# Designing a minibinder for a Gfo/Idh/MocA-like oxidoreductase

The target is a Gfo/Idh/MocA-like oxidoreductase C-terminal domain-containing protein from Erysipelotrichales, possibly just one domain of it.

Target sequence: MQDIIESGKLGTLIEIESHYDYFKTRPVVTQDMIFNLGIHTIDQMIALFGIPDRTDYDVKGILNKEEGADDYFDIKLYYGKLKVSVKTSLFVKLPYPRFLVHGTNGSFMKYSQGHLFAKSAQEPIKASFLQEPEDNWGVLSYMDEYGNDITTRIPSRVTDYGKIYDDLYACIYQGKAPYVKAEEVVAVLNIAEEAEKAAGN

Starting binder, 74 residues: GRTIRIGEGLRLRVRRRRPHLVEVEILDDDGNVLLSFPEVVPPLSDDDDVSEEDVKSALAFSMQRWYNREEILN

Computed backbone of the complex, before any changes:
Amino acid sequence: MQDIIESGKLGTLIEIESHYDYFKTRPVVTQDMIFNLGIHTIDQMIALFGIPDRTDYDVKGILNKEEGADDYFDIKLYYGKLKVSVKTSLFVKLPYPRFLVHGTNGSFMKYSQGHLFAKSAQEPIKASFLQEPEDNWGVLSYMDEYGNDITTRIPSRVTDYGKIYDDLYACIYQGKAPYVKAEEVVAVLNIAEEAEKAAGN
Amino acid sequence: GRTIRIGEGLRLRVRRRRPHLVEVEILDDDGNVLLSFPEVVPPLSDDDDVSEEDVKSALAFSMQRWYNREEILN
Repeated sequence: MQDIIESGKLGTLIEIESHYDYFKTRPVVTQDMIFNLGIHTIDQMIALFGIPDRTDYDVKGILNKEEGADDYFDIKLYYGKLKVSVKTSLFVKLPYPRFLVHGTNGSFMKYSQGHLFAKSAQEPIKASFLQEPEDNWGVLSYMDEYGNDITTRIPSRVTDYGKIYDDLYACIYQGKAPYVKAEEVVAVLNIAEEAEKAAGN
Repeated sequence: GRTIRIGEGLRLRVRRRRPHLVEVEILDDDGNVLLSFPEVVPPLSDDDDVSEEDVKSALAFSMQRWYNREEILN
């Protein structure tokens, strides 16, 4: 996705949607959806585009009303002409794509099983070392320089969990600046805190 | 605060800054801070002392952040 955005194939970006959803019919005991889920999905957009010019929040507790907890959020991040939606909902029975990107010259769409959550915080997901099935590969559609309508699949990368330790090693022993910038972490926190204040529970 | 060993001659320490913000510090055996970075976490324990479990949780969130940043490369 990042390489496709940086390629310029999509033209000027207009809209991005990030969806990480479930379908539930009963209250979920887990609280703090924004700080357990939204932290990661907001961070991905901050990593791509930095601090937004403006934000809007739609945060609800419907099934979790008596628990005083959120079960829906839609966070809008604005970057000039670009609107980014970061959404998580417990009310999605027909799945959205994990990512949907629209620009003036094309679109990108990706379904995913999601690697956002390991089985436990201390256990790396083994599936992160396996390539995703083709059904989960990204779909890129754009107009080429000759006016042809191009549609292709983009094979998913095989994730190497060891890259995190390589970055830490380089920061500690080689004087490299951290991959994750402190200002990005603080920006994600500030957005998460504003979203919690906007909650209509 | 509490430290845990994370490798040969390396220790991890977590310091609470705000309810959802911690500073993660990587130390040598002499207690020198080699690297420091912030992390966003769910609320830690209310005790003045950060527990070993709180330190492990903060590390897991940092690892998860880096892992999830790989997803946007797909």

The site has two adjoining parts. The binder's strands cover a largely hydrophobic surface including target Ile172, Val185 and Leu189, while its C-terminal helix lies among target His40, Asp43, Tyr161 and Val180. All structures and binding changes here are computed, not measured.

Each round alters the reference, meaning the best binder so far. Changed residues always belong to the binder, and the partners they contact belong to the target.

## The C-terminal helix

Q: What does Arg65→His do in the helix?

A: It brings a predicted loss. Arginine forms a salt bridge with target Asp43 and packs against Val180 and Val185. Histidine, shorter and mostly neutral, trades the bridge for a hydrogen bond and no longer reaches Val185, which may explain the drop. Arg65 stays.

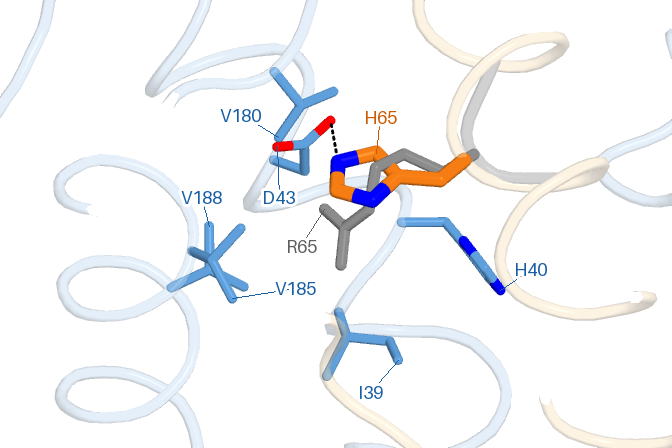
Arg65→His near target Asp43, Val180 and Val185, with the old side chain gray, the new one orange and target residues blue. Here and below, any dashes link polar atoms that lie close in one sampled model; the text goes by what most predictions agree on, which may be fewer bonds.

Q: How does Ile72→Val fare near the helix's end?

A: Predicted affinity is about the same. Both residues touch target Gln44 and Leu48 and share a backbone hydrogen bond with Gln2. The smaller valine exchanges Met1 for Phe99. It is not adopted.

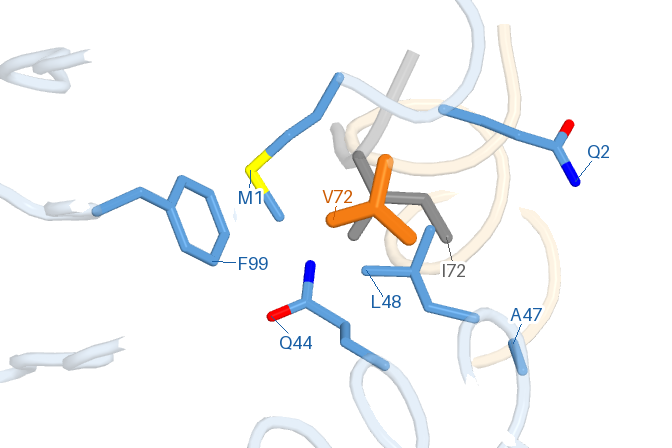
Ile72→Val among target Met1, Gln44, Leu48 and Phe99.

Q: And Ile72→Thr?

A: Again, predicted affinity holds steady. Threonine keeps isoleucine's contacts despite its hydroxyl, suggesting that this spot accepts some polarity. Ile72 remains.

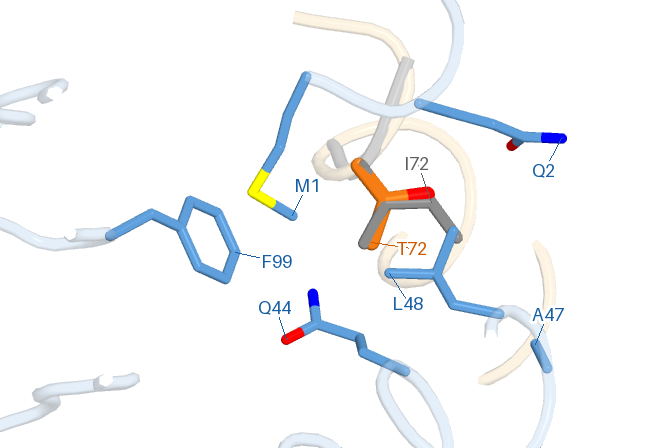
Ile72→Thr beside target Gln2, Gln44 and Leu48.

Q: What happens with Gln64→Met and Trp66→His together in the helix?

A: The pair gives a large predicted gain and becomes the reference. Glutamine touches target His40 and Phe117; the more hydrophobic methionine adds Leu116 and Ala118. Histidine keeps tryptophan's packing on Ile164 and Val180, reaches Lys163 and hydrogen-bonds to Asp167. Better packing and a polar ring suited to the acid could both help, but neither change is tested alone.

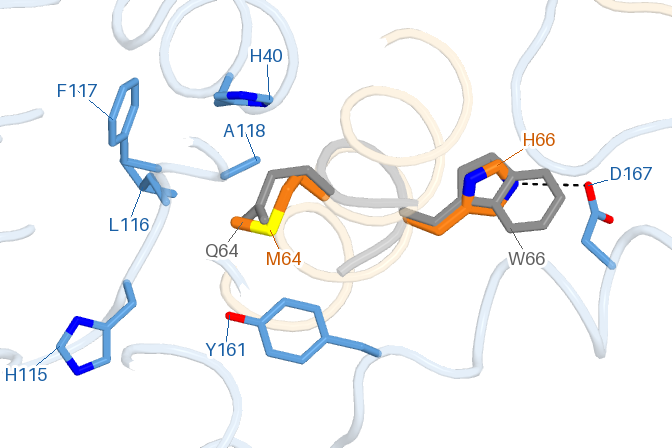
Gln64→Met and Trp66→His with target His40, Leu116, Phe117 and Asp167.

## The loop and the fourth strand

Q: What is the effect of His20→Arg, in a loop between strands?

A: Predicted affinity increases, and Arg20 is carried forward. Histidine packs only on target Phe35. Arginine keeps that contact, adds Leu189 and forms a salt bridge with Asp32. A long side chain with a positive tip seems to suit this hydrophobic patch edged by an acid.

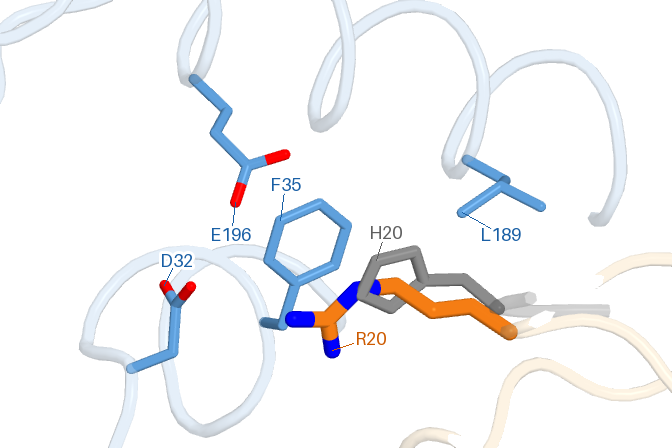
His20→Arg near target Asp32, Phe35 and Leu189.

Q: What follows from Glu39→Ser in the fourth strand?

A: A large predicted loss, so Glu39 stays. Either residue merely grazes target Val185. Some contacts shift at the distant helix, but the local ones do not explain the result.

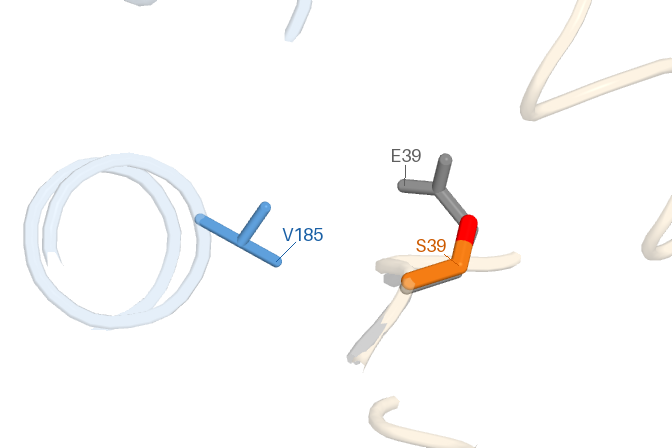
Glu39→Ser next to target Val185.

## Across the helix and strands

Q: How does the helix respond to Arg65→Ser?

A: Predicted affinity decreases sharply, and the reference stands. Serine hardly reaches target Asp43 or Val180, giving up arginine's salt bridge and packing. Together with the histidine result, this suggests that position 65 needs length and positive charge.

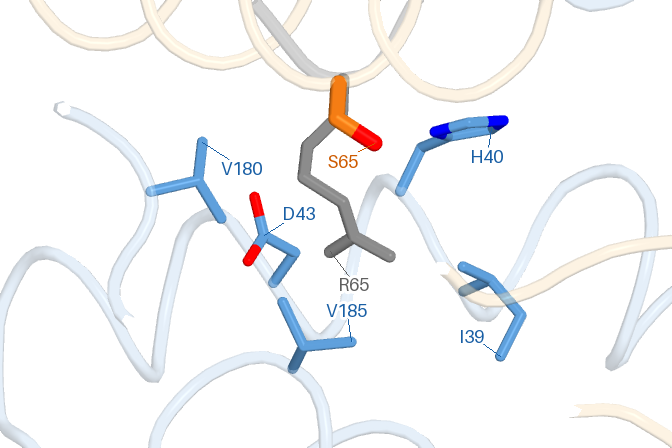
Arg65→Ser facing target Asp43, Val180 and Val185.

Q: What does Val40→Ile do in the fourth strand?

A: Predicted binding is essentially unchanged. Isoleucine keeps valine's packing on target Ile39 and Leu189 and adds Val185 and Val188. The extra carbon fits without evident benefit, and Val40 remains.

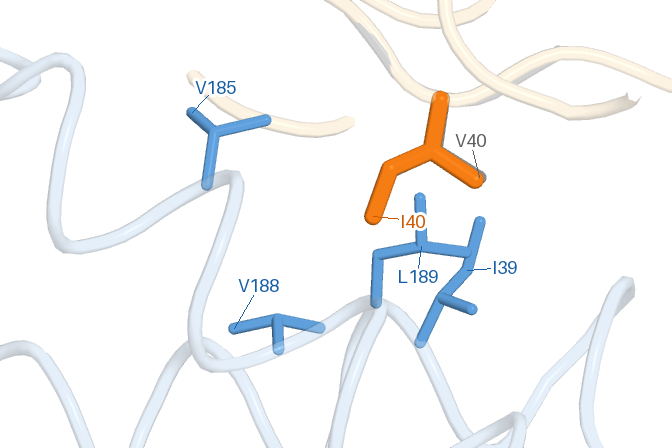
Val40→Ile among target Ile39, Val185, Val188 and Leu189.

Q: What about Leu73→Lys at the helix's tip?

A: There is no clear predicted change. Like leucine, lysine packs on target Arg157. It adds hydrogen bonds to Tyr179 and the Asp3 backbone, but bringing its positive charge near Arg157 may offset them. Leu73 stays.

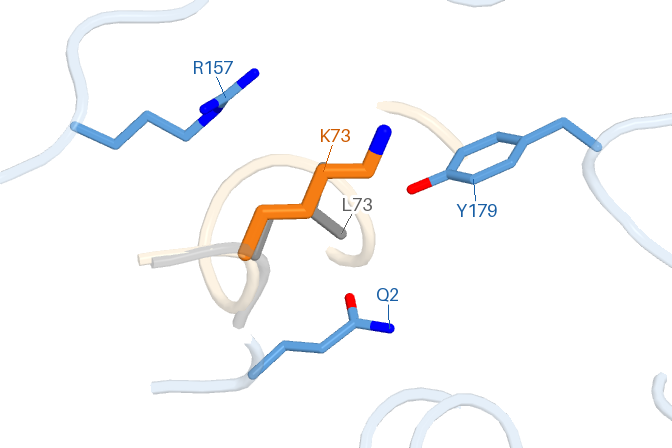
Leu73→Lys between target Arg157 and Tyr179.

Q: How do Arg20→Tyr in the loop and Pro38→Trp in the fourth strand fare together?

A: The result is a predicted loss, and both are dropped. Tyrosine still packs on target Phe35 and Leu189 but cannot form the Asp32 salt bridge. Tryptophan adds Val186 to proline's partners, Ala182 and Val185. Either the missing charge or the replaced proline could be responsible.

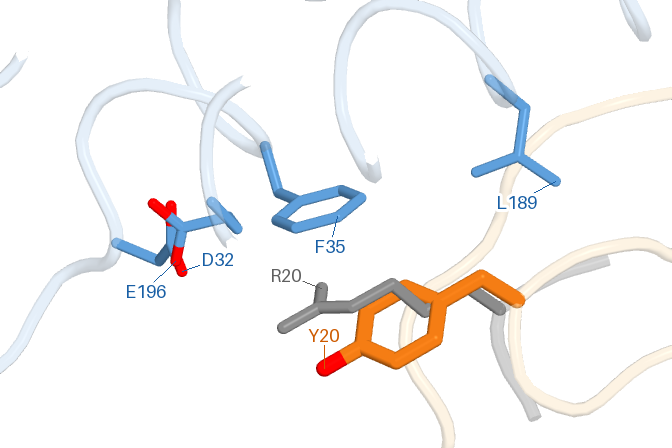
Arg20→Tyr near target Asp32, Phe35 and Leu189.

Q: What comes of Glu71→Leu in the helix?

A: Predicted affinity stays level. Glutamate hydrogen-bonds to target Gln44, pairs with Arg98 and touches Phe99. Leucine gives these up and packs on Gln113 and Thr159, so the salt bridge appears replaceable. The reference keeps Glu71.

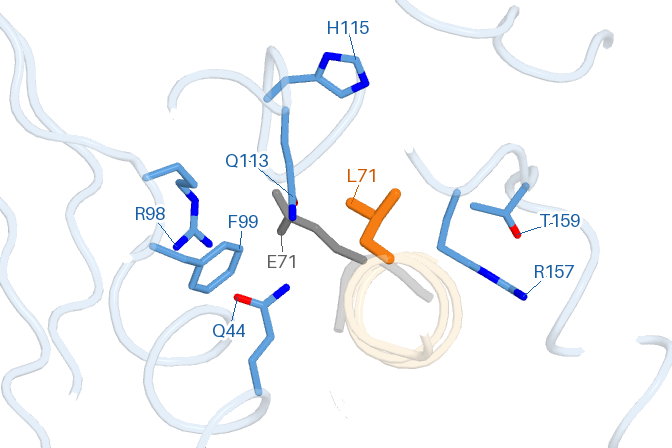
Glu71→Leu with target Gln44, Arg98, Gln113 and Thr159.

Q: What does Pro38→Leu do by itself?

A: Predicted affinity decreases. Both residues pack on target Ala182 and Val185, so these contacts offer no explanation. Proline's rigid backbone may help shape the strand, which would also fit the round with tryptophan. Pro38 stays.

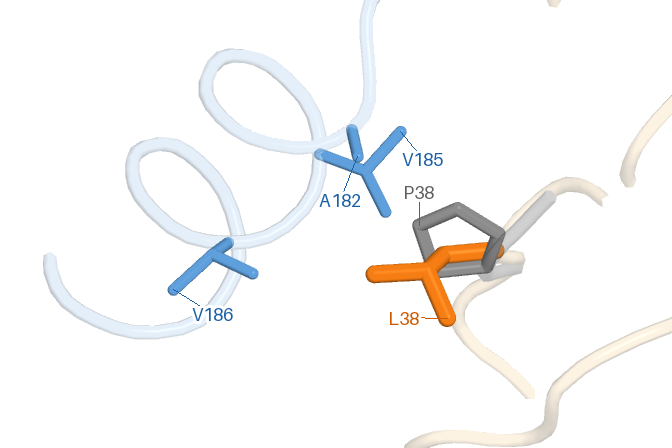
Pro38→Leu against target Ala182 and Val185.

Q: What happens when Leu35→Val in the fourth strand joins Tyr67→Leu in the helix?

A: The pair is predicted to be about neutral and is not kept. Valine adds target Ile172 to leucine's Cys171 contact. At position 67, leucine retains Tyr161 and finds Phe117, but loses tyrosine's contacts with His115, Phe129, Thr159 and Asp160. Opposing effects could be cancelling.

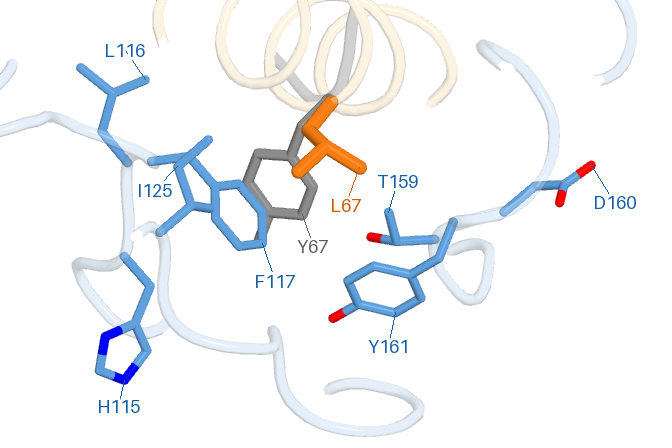
Tyr67→Leu near target His115, Phe117 and Tyr161.

Q: And Leu35→Phe with Ile72→Val?

A: Predicted affinity hardly moves. The larger phenylalanine extends from target Cys171 to Leu168, Ile172 and Pro178, while valine keeps isoleucine's partners. Covering more hydrophobic surface brings no apparent advantage, and the reference stands.

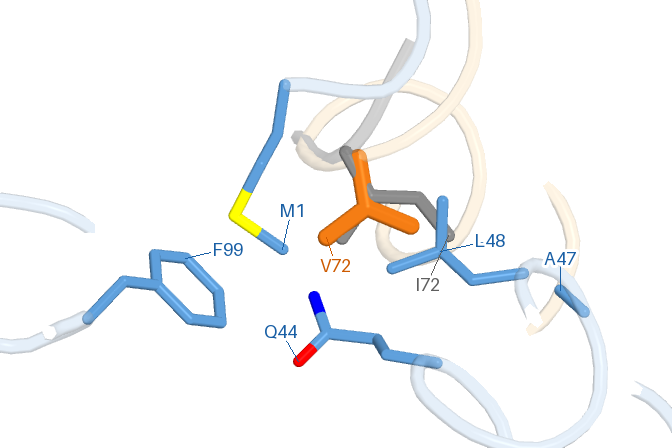
Ile72→Val with target Met1, Gln44, Leu48 and Phe99.

## Along the helix face

Q: What is the effect of Phe61→Tyr?

A: No appreciable gain or loss is predicted. Phenylalanine only brushes target Phe35, Asn36 and His40. Tyrosine's hydroxyl makes a hydrogen bond to Asn36, perhaps worth little more than bonding to water. Phe61 remains.

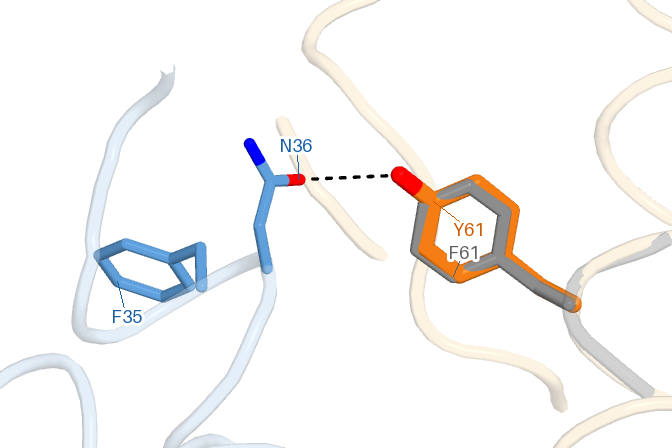
Phe61→Tyr beside target Phe35 and Asn36.

Q: How does Arg69→Tyr fare?

A: It causes a large predicted loss. Arginine forms salt bridges with target Asp43 and Glu184. Tyrosine preserves the packing on Ala47, Tyr179 and Val180 and hydrogen-bonds to Asp43, but cannot balance the acids' charge, which is the likely cost. Arg69 stays.

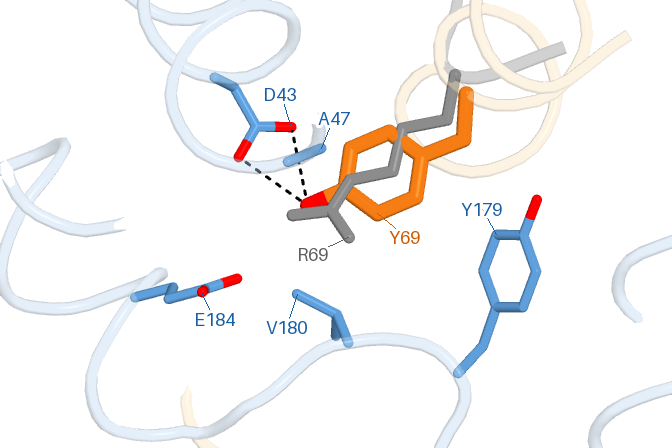
Arg69→Tyr near target Asp43, Tyr179 and Glu184.

Q: What do Tyr67→Phe and Asn68→Tyr do together?

A: Predicted affinity is much the same. Phenylalanine keeps all of tyrosine's partners, suggesting that the hydroxyl at position 67 matters little. At position 68, tyrosine loses asparagine's hydrogen bond to target His115, still touches His40, and adds packing on the target's Tyr20 and Gln44. Neither change is kept.

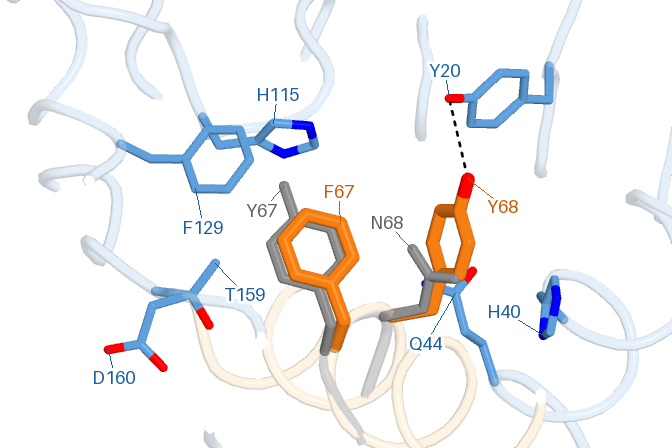
Tyr67→Phe and Asn68→Tyr with target Tyr20, His40, His115 and Phe129.

Q: What does His66→Tyr do?

A: It leaves predicted affinity about where it was. Tyrosine preserves histidine's packing and its hydrogen bond to target Asp167, and also touches Tyr179. Either polar ring seems to fit, and His66 remains.

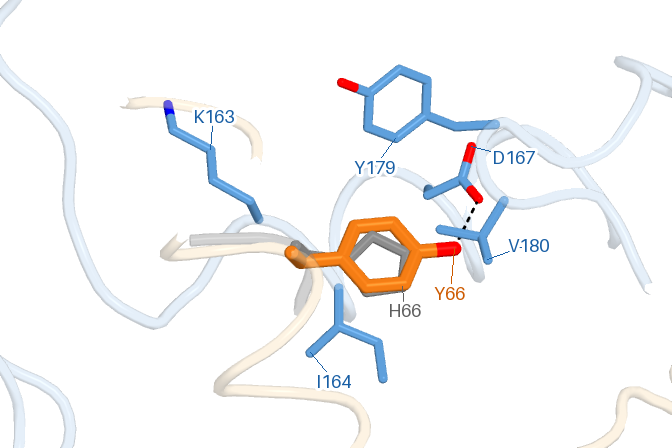
His66→Tyr among target Lys163, Asp167, Tyr179 and Val180.

## The overall best design

The best binder carries His20→Arg, Gln64→Met and Trp66→His, with a large predicted gain over the start and a confidently modelled interface.

Final sequence: GRTIRIGEGLRLRVRRRRPRLVEVEILDDDGNVLLSFPEVVPPLSDDDDVSEEDVKSALAFSMMRHYNREEILN

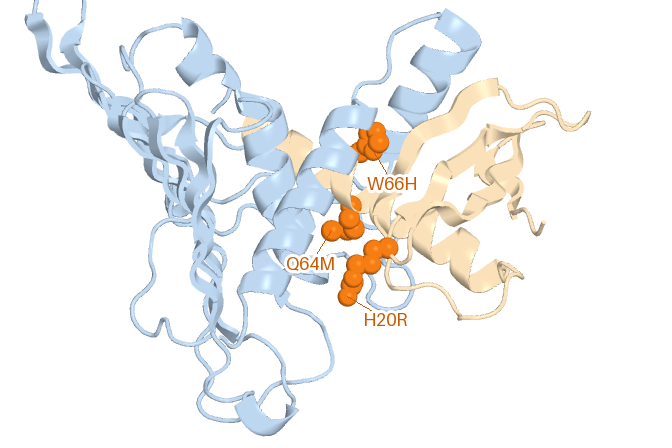
The final complex, with the target pale blue, the binder pale orange and side chains that differ from the start as orange spheres.

## What this target wants from a binder

The predictions favor long, positive side chains facing the target's acids: binder Arg65 at Asp43, Arg69 at Asp43 and Glu184, and Arg20 at Asp32. All of them also pack against hydrophobic neighbors.

They also favor Met64 paired with a polar ring at position 66, histidine or tyrosine, that reaches target Asp167. Methionine's partners vary between models, and in the final one it rests on target Tyr161.

On the strands, the models favor keeping Pro38 and Glu39, though their contacts do not show why. Binder positions 35 and 40 accept other hydrophobic residues, and positions 61, 67, 68 and 71 to 73 tolerate the changes tried, some only in pairs.

The predictions argue against removing the charge at 65 or 69, putting a bulkier residue at 38, or placing serine at 39. Extra contacts alone are no assurance of a predicted gain.